Recognition of a CadC family regulator by a nanobody

A protein surface that mixes hydrocarbon with charge poses a double problem: a partner must cover the nonpolar groups without stranding the polar ones away from water. The site considered here, on a CadC family transcriptional regulator from Kluyvera, is such a surface, with aliphatic side chains on strands and a helix lying among loops that carry acidic groups and exposed backbone. All structures and binding effects described are computed predictions, and none is a laboratory measurement.

The target sequence, possibly a single domain of the protein, is: MDNNIKLLGYRIDNRLYYSVENKTLISLDGSEKSIPLRTTKARLLEYLLLKSGSKIITDQELLINIWDKYGLSSSSQRLWLVMRELKVILGGFNVSDDLFMRVENNGYLVDVAFVREVVEFTRKVKTGDR

The starting nanobody is: QVQLVESGGGLVQAGGSLRLSCTASGRTFRILIMAWFRQAPGKEREFLATVNWRTGITYYMDSVKGRFTISRDKGKNTVYLQMDSLKPEDTAVYYCTAVVRSGTVKQYWGQGTQVTVSS

Modelled complex:
């Protein structure tokens, strides 16, 4: 991330915004619908969106980065459950199931066409007494 | 069910250019992405660039950004890698890959094509 750019969140298919700071999905359809995500789901979503468009994200990569690195037990069944739950939540915002496509016997592919980063340009503030 | 055939590899002097091609063929399938990887002797296979098939949106690793260009021709089911300003460290076997939908979503790989850049 550049020194003058702060990631605020992600805009998904003009249907929803995910706030990274608040860990919250917010509808963009004017309904004021919002859903906060618990830690594991938020971590999974953020990892998938950060890695979008680069390559297939393997099941093993997800198990390591979402659970193992945080001292949590992992399993393919737990990954599948959390991913299913996440897709149900996103479906409630009318987000396509094709955002995170299951690649058979491998992992997940994120369709970059659905995802836009939302950033803030931060000006360097001179650190003085004022 | 889907086959990928690369072409365009060869020997080139440092500073030169090559264009790789990869054509996908088979029965009833829809390409989602195509991408290029490479593997140099003694090293792990390395991702280089990818293109979204529907939109044409591209993504590059920093190591090749500005020198390599991925493009596609949807009518020919063909992805290209234009490689400019080649360096000896670009010497590798270059692999094409595609992620396709044909019922389920699966990844396929080409056989690889050798690129050798002489100093």
């Amino acid at each position: 991330m550049d020194n003058n750019i702060k990631l605020l969140g992600y805009r998904i298919d003009n249907r929803l915004y995910y706030s990274v700071e608040n860990k919250t999905l917010i509808s963009l359809d004017g309904s004021e619908k919002s859903i906060p995500l618990r830690t594991t789901k938020a971590r999974l979503l953020e990892y998938l969106l950060l890695k979008s468009g680069s390559k297939i994200i393997t099941d093993q990569e997800l198990l390591i980065n979402i659970w193992d690195k945080y001292g949590l037990s992992s399993s393919s069944q737990r990954l599948w459950l959390v991913m299913r739950e996440l897709k149900v939540i996103l479906g409630g915002f009318n987000v396509s199931d094709d955002l995170f496509m299951r690649v058979e016997n491998n992992g997940y592919l994120v369709d970059v066409a659905f995802v836009r980063e939302v950033v803030e340009f931060t000006r360097k503030v001179k650190t003085g007494d004022r | 069910q889907v086959q990928l055939v690369e072409s365009g590899g060869g020997l080139v002097q440092a500073g030169g250019s090559l264009r790789l091609s990869c054509t996908a063929s088979g029965r009833t399938f829809r390409i989602l992405i195509m991408a290029w990887f490479r593997q140099a002797p003694g090293k792990e296979r390395e991702f280089l660039a990818t293109v979204n098939w529907r939109t044409g949106i591209t993504y590059y690793m920093d190591s090749v950004k500005g020198r390599f260009t991925i493009s596609r021709d949807k009518g020919k089911n063909t992805v290209y890698l234009q490689m400019d300003s080649l360096k000896p460290e670009d010497t590798a076997v270059y692999y094409c890959t595609a992620v396709v939908r044909s019922g389920t979503v699966k990844q396929y790989w080409g056989q690889g094509t050798q690129v050798t850049v002489s100093s």

Residues are numbered sequentially along each chain, without an antibody numbering scheme. Each mutant makes one replacement in the reference, the best design so far, which at first is the starting nanobody.

For the V105I mutant, the predicted verdict is a greatly impaired binder. V105, in CDR3, rests against the target's V103 and forms a backbone-to-backbone hydrogen bond with the target's E104. Isoleucine adds only one carbon, but the mutant cannot be placed reliably on the target, so the cause of the loss is uncertain. Valine stays.

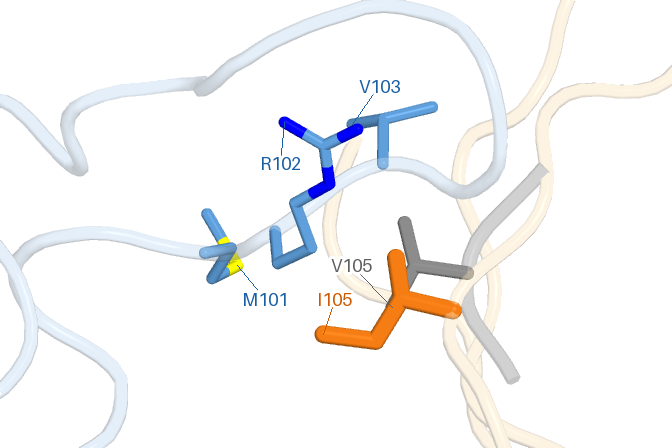
V105I beside the target's M101, R102 and V103, with the old side chain gray, the new one orange and target residues blue. Here and below, any dashes link polar atoms that lie close in one sampled model; the text follows the consensus of the predictions, so the two can differ.

Introducing V99I lowers the predicted affinity. V99, also in CDR3, sits against a hydrophobic cluster formed by the target's I56, V103 and L109. A larger side chain may crowd this cluster, although the mutant yields no trustworthy binding geometry in which to check the idea. The reference is unchanged.

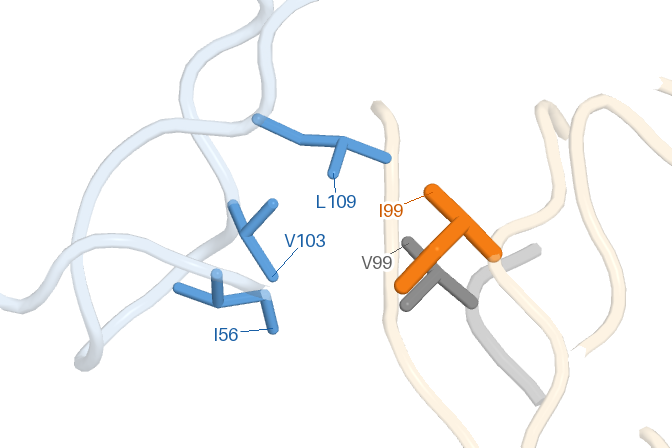
V99I with the target's I56, V103 and L109.

With T55V, predicted binding improves over the reference. This CDR2 position lies against the target's A113 both before and after the replacement. Valine has nearly the shape of threonine, with a methyl in place of the hydroxyl, and probably makes a better neighbor for the nonpolar side chain of alanine. The mutant becomes the reference.

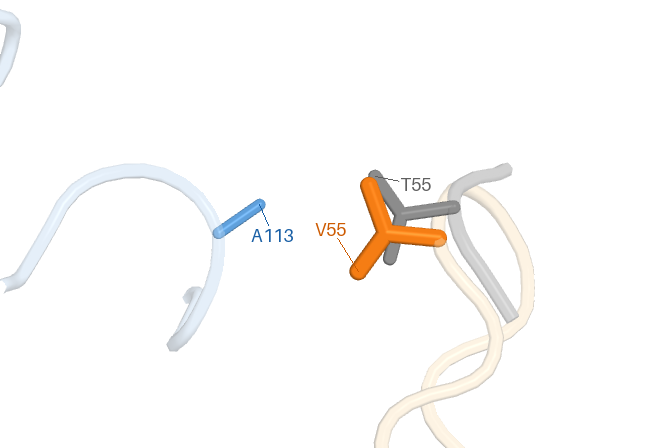
T55V with the target's A113.

The T50E mutant is predicted to be a severely impaired binder. In the reference, T50 of CDR2 touches the target's S54 and hydrogen bonds to its backbone. Glutamate would bring greater length and a charge to this close approach, a plausible liability, but the modelled complex is too uncertain to show what happens. Threonine is retained.

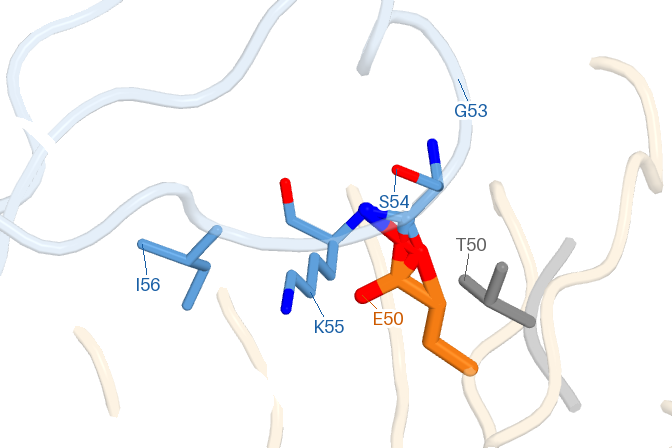
T50E with the target's G53, S54, K55 and I56.

Introducing V55F reduces the expected affinity. Phenylalanine still meets the target's A113, but the binder's neighboring R54 loses its salt bridge to the target's D111. The ring may be too bulky to fit without disturbing the CDR2 loop, and valine remains.

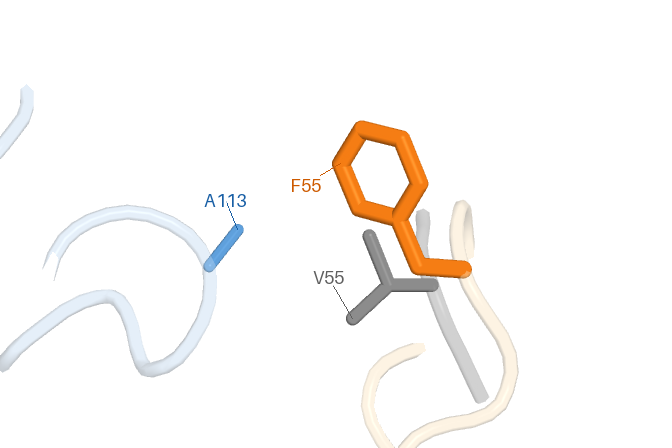
V55F with the target's A113.

With I33N, computed binding is stronger than in the reference. I33, in CDR1, contacts the target's S54 and L109, whereas asparagine only grazes L109. The binder's L32 also loses touch with L109, and its T104 no longer nestles against the target's E104. These losses do not explain the gain, though a polar group may be more at ease than isoleucine near the S54 loop. The replacement is carried forward alongside T55V.

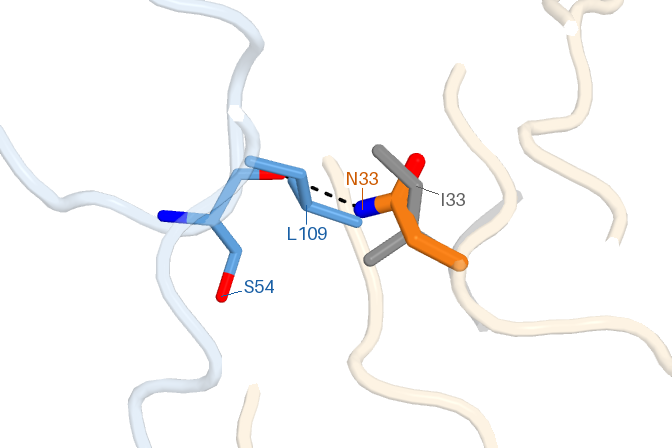
I33N with the target's S54 and L109.

For V55N, the prediction is a much poorer binder. Asparagine makes only glancing contact with the target's A113, and the binder's I57 comes away from the target's V112. Together with the threonine and phenylalanine results, this suggests that the helix is best met by a side chain that is both compact and nonpolar. The mutant is set aside.

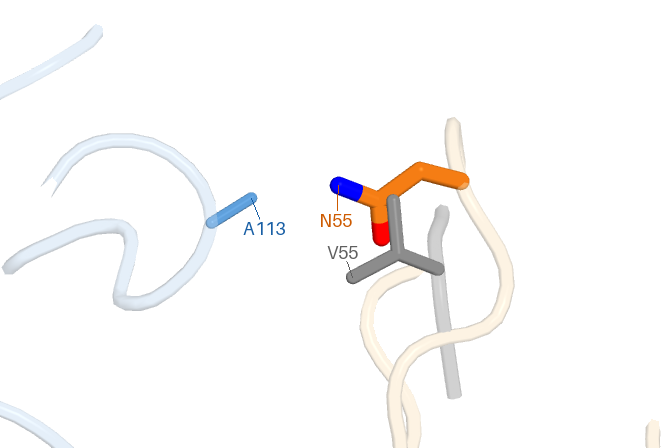
V55N with the target's A113.

Introducing V105I into the present reference leaves the predicted affinity about the same. Isoleucine preserves the contact with the target's V103 and the backbone hydrogen bond to E104, and it also reaches the target's M101, to no evident benefit. The same replacement fared very badly in the starting nanobody, so its effect may depend on the rest of the binder, or the earlier, uncertain model may have overstated the harm. Valine is kept.

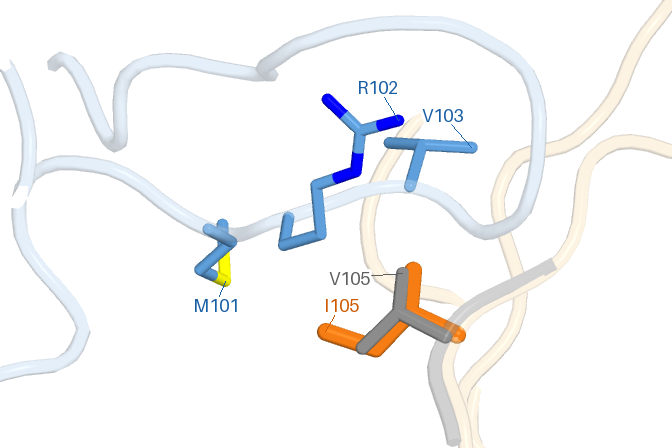
V105I in the newer reference, with the target's M101, R102 and V103.

With R54H, predicted binding deteriorates. The binder's R54, in CDR2, forms a salt bridge with the target's D111, while histidine makes no lasting contact with the target. Shorter and mostly uncharged at neutral pH, histidine presumably lacks the reach and the charge to pair with the carboxylate. Arginine stays.

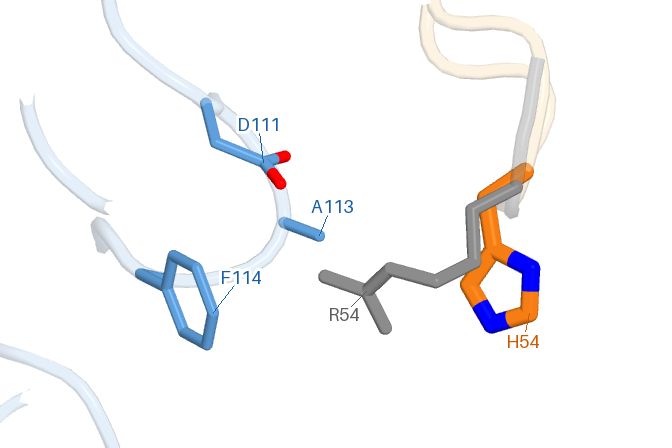
R54H with the target's D111, A113 and F114.

The V55Y mutant is computed to be an impaired binder. Tyrosine behaves like phenylalanine, maintaining contact with the target's A113 while the salt bridge from the binder's R54 to the target's D111 disappears. The shared pattern points to the bulk of the ring as the likely cause, and the reference stands.

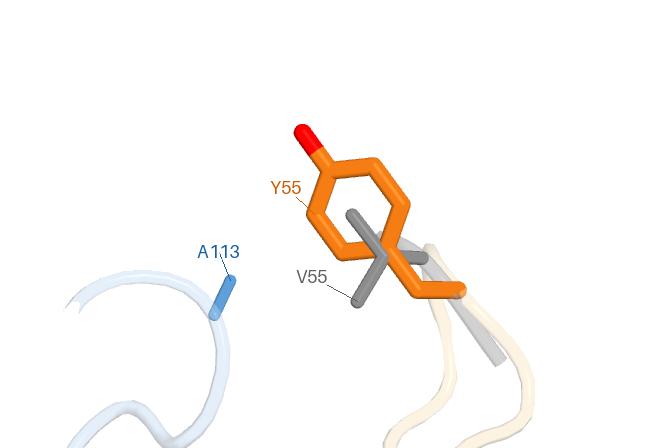
V55Y with the target's A113.

Introducing R101Y weakens the modelled affinity. The binder's R101, in CDR3, pairs with the target's D98, and tyrosine finds no steady partner in its place. A neutral ring cannot form an ion pair, so this acidic residue too appears to be better served by a long, positive side chain. The replacement is dropped.

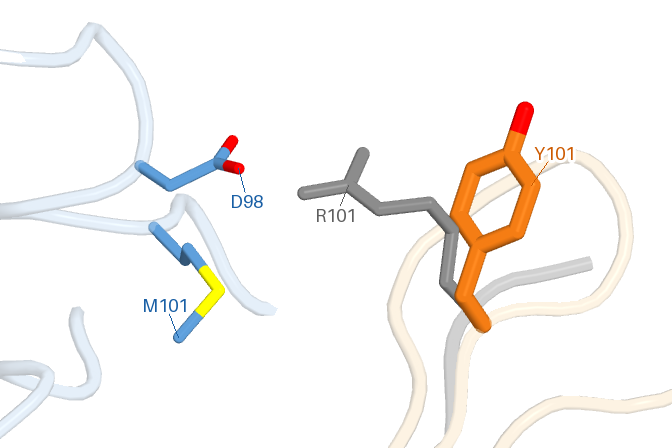
R101Y with the target's D98 and M101.

With N33Q, predicted binding improves on the reference. Where asparagine only brushed the target's L109, glutamine lies against it and hydrogen bonds to the backbone of the target's S54. The binder's L32 regains L109, and its T50 gains a hydrogen bond to the backbone of the target's G53. The extra methylene seems to let one side chain serve both kinds of surface, offering hydrocarbon to the leucine and an amide to the loop. This mutant is the new reference.

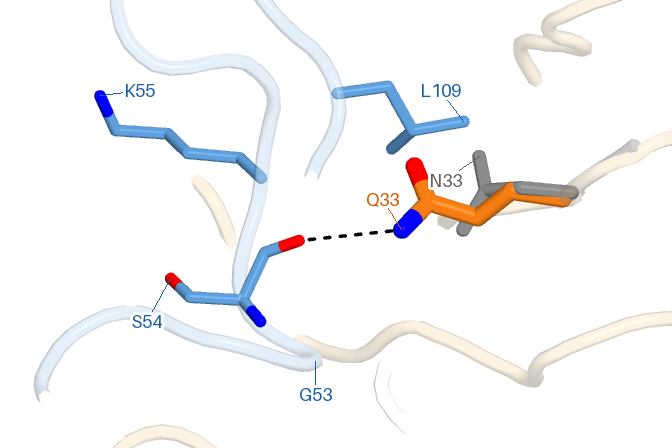
N33Q with the target's G53, S54, K55 and L109.

For T50R, the predicted verdict is a strongly impaired binder. Arginine trades threonine's hydrogen bond to the target's G53 backbone for one to the S54 backbone, and presses against the target's S54 and K55. Meanwhile the binder's framework residue F47 loses K55, and its Y59 loses S54. The long side chain appears to make its own contacts at the expense of its neighbors, and it is not adopted.

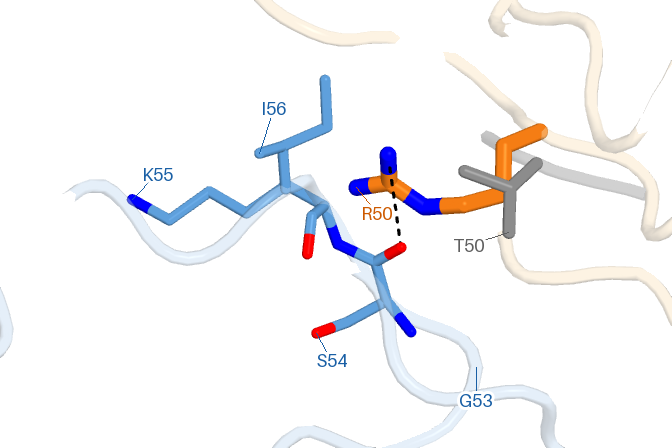
T50R with the target's G53, S54, K55 and I56.

Introducing V105L sharply lowers the predicted affinity. Leucine keeps the backbone hydrogen bond to the target's E104 and extends the contact from V103 to the target's M101 and R102, but the binder's T50 loses its hydrogen bond to the target's G53. Leucine branches farther from the backbone than valine and may alter how the nanobody sits, although the local contacts alone do not account for so large a loss. Valine again remains.

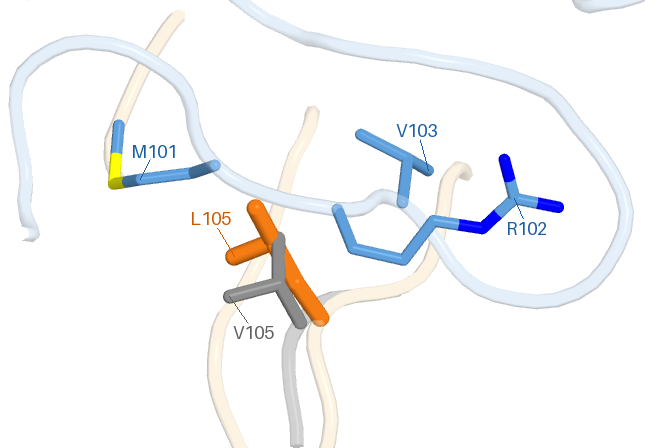
V105L with the target's M101, R102 and V103.

With Y59G, computed binding falls far below that of the reference. Y59, in CDR2, covers the target's G53 and S54, and glycine has no side chain to take over. The binder's L32 also parts from the target's L109, its F47 from K55, and its Q33 loses the hydrogen bond to S54. The ring probably helps to seat this whole region of the interface, and it is retained.

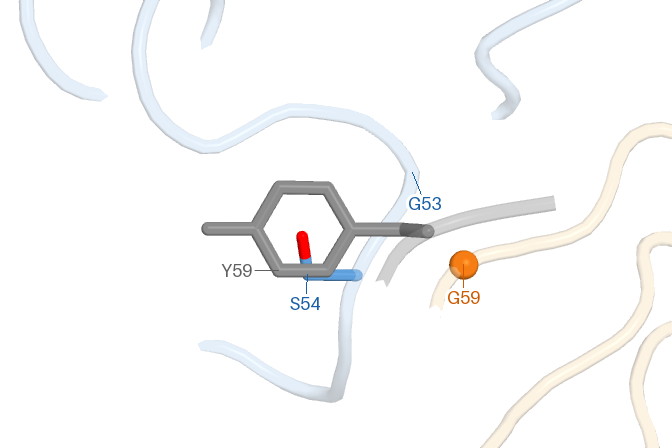
Y59G with the target's G53 and S54.

The L32G mutant is predicted to be a far weaker binder. L32, in CDR1, lies across the target's M101 and L109, while glycine holds no stable contact. The nanobody shifts on the target, and both its T50 and its Y59 lose the target's G53. Leucine thus seems to act as a hydrophobic anchor, though the added flexibility of glycine may also contribute. The reference is kept.

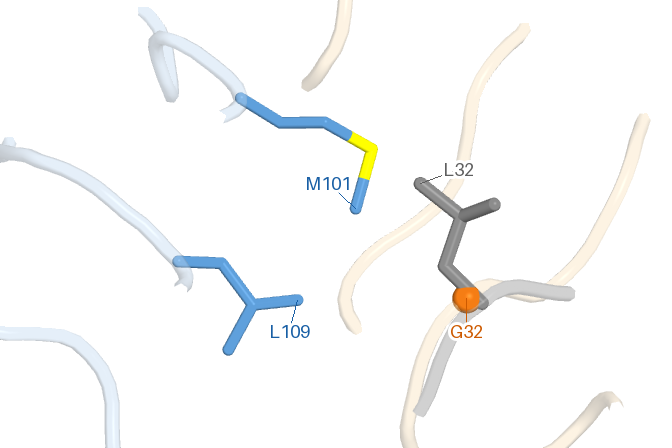
L32G with the target's M101 and L109.

Introducing T50D greatly reduces the expected affinity. Aspartate only skims the target's G53, S54 and K55, and threonine's hydrogen bond to G53 is gone. The binder's L32 loses the target's L109, its Y59 loses G53, and its Q33 no longer bonds to S54. Since glutamate and arginine also fare badly, this position appears ill suited to charge of either sign, even on a short side chain. Threonine stays.

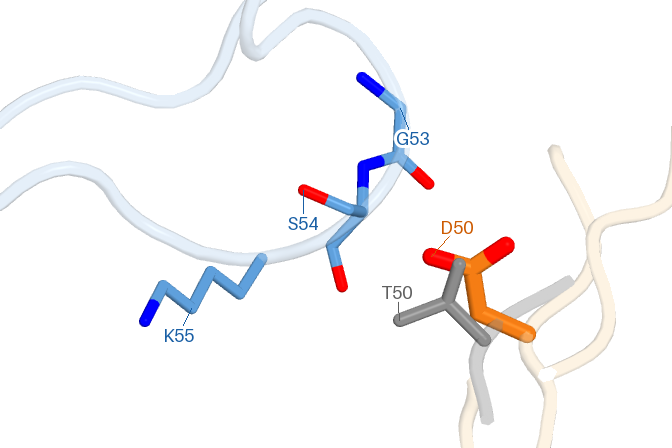
T50D with the target's G53, S54 and K55.

The best design overall is the reference established by N33Q, which differs from the starting nanobody by T55V and I33Q. It is predicted to bind far better than the start, and its interface is modelled with confidence.

Its sequence is: QVQLVESGGGLVQAGGSLRLSCTASGRTFRILQMAWFRQAPGKEREFLATVNWRVGITYYMDSVKGRFTISRDKGKNTVYLQMDSLKPEDTAVYYCTAVVRSGTVKQYWGQGTQVTVSS

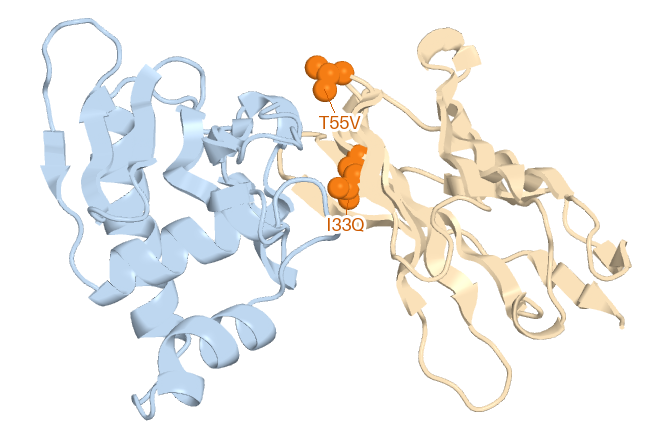
The final complex, with the target pale blue, the binder pale orange and the side chains that differ from the start shown as orange spheres.

On the target's nonpolar surfaces, the predictions favor aliphatic side chains of closely matched size: binder L32 against M101 and L109, V99 against I56 and L109, V55 against A113, and V105 against V103, where the binder's backbone also bonds to E104. Along the target's G53 and S54, they favor neutral hydrogen-bonding groups, binder Q33 and T50, with the ring of Y59 alongside. For the target's acidic D111 and D98, they favor arginine at binder positions 54 and 101.

The predictions argue against charge at binder position 50, aromatic or polar side chains at 55, glycine at 32 or 59, and loss of either arginine. Enlarging V99 or V105 brings no predicted gain and can be costly. Above all, they favor side chains that fit their own patch of the target while leaving the contacts of their neighbors intact.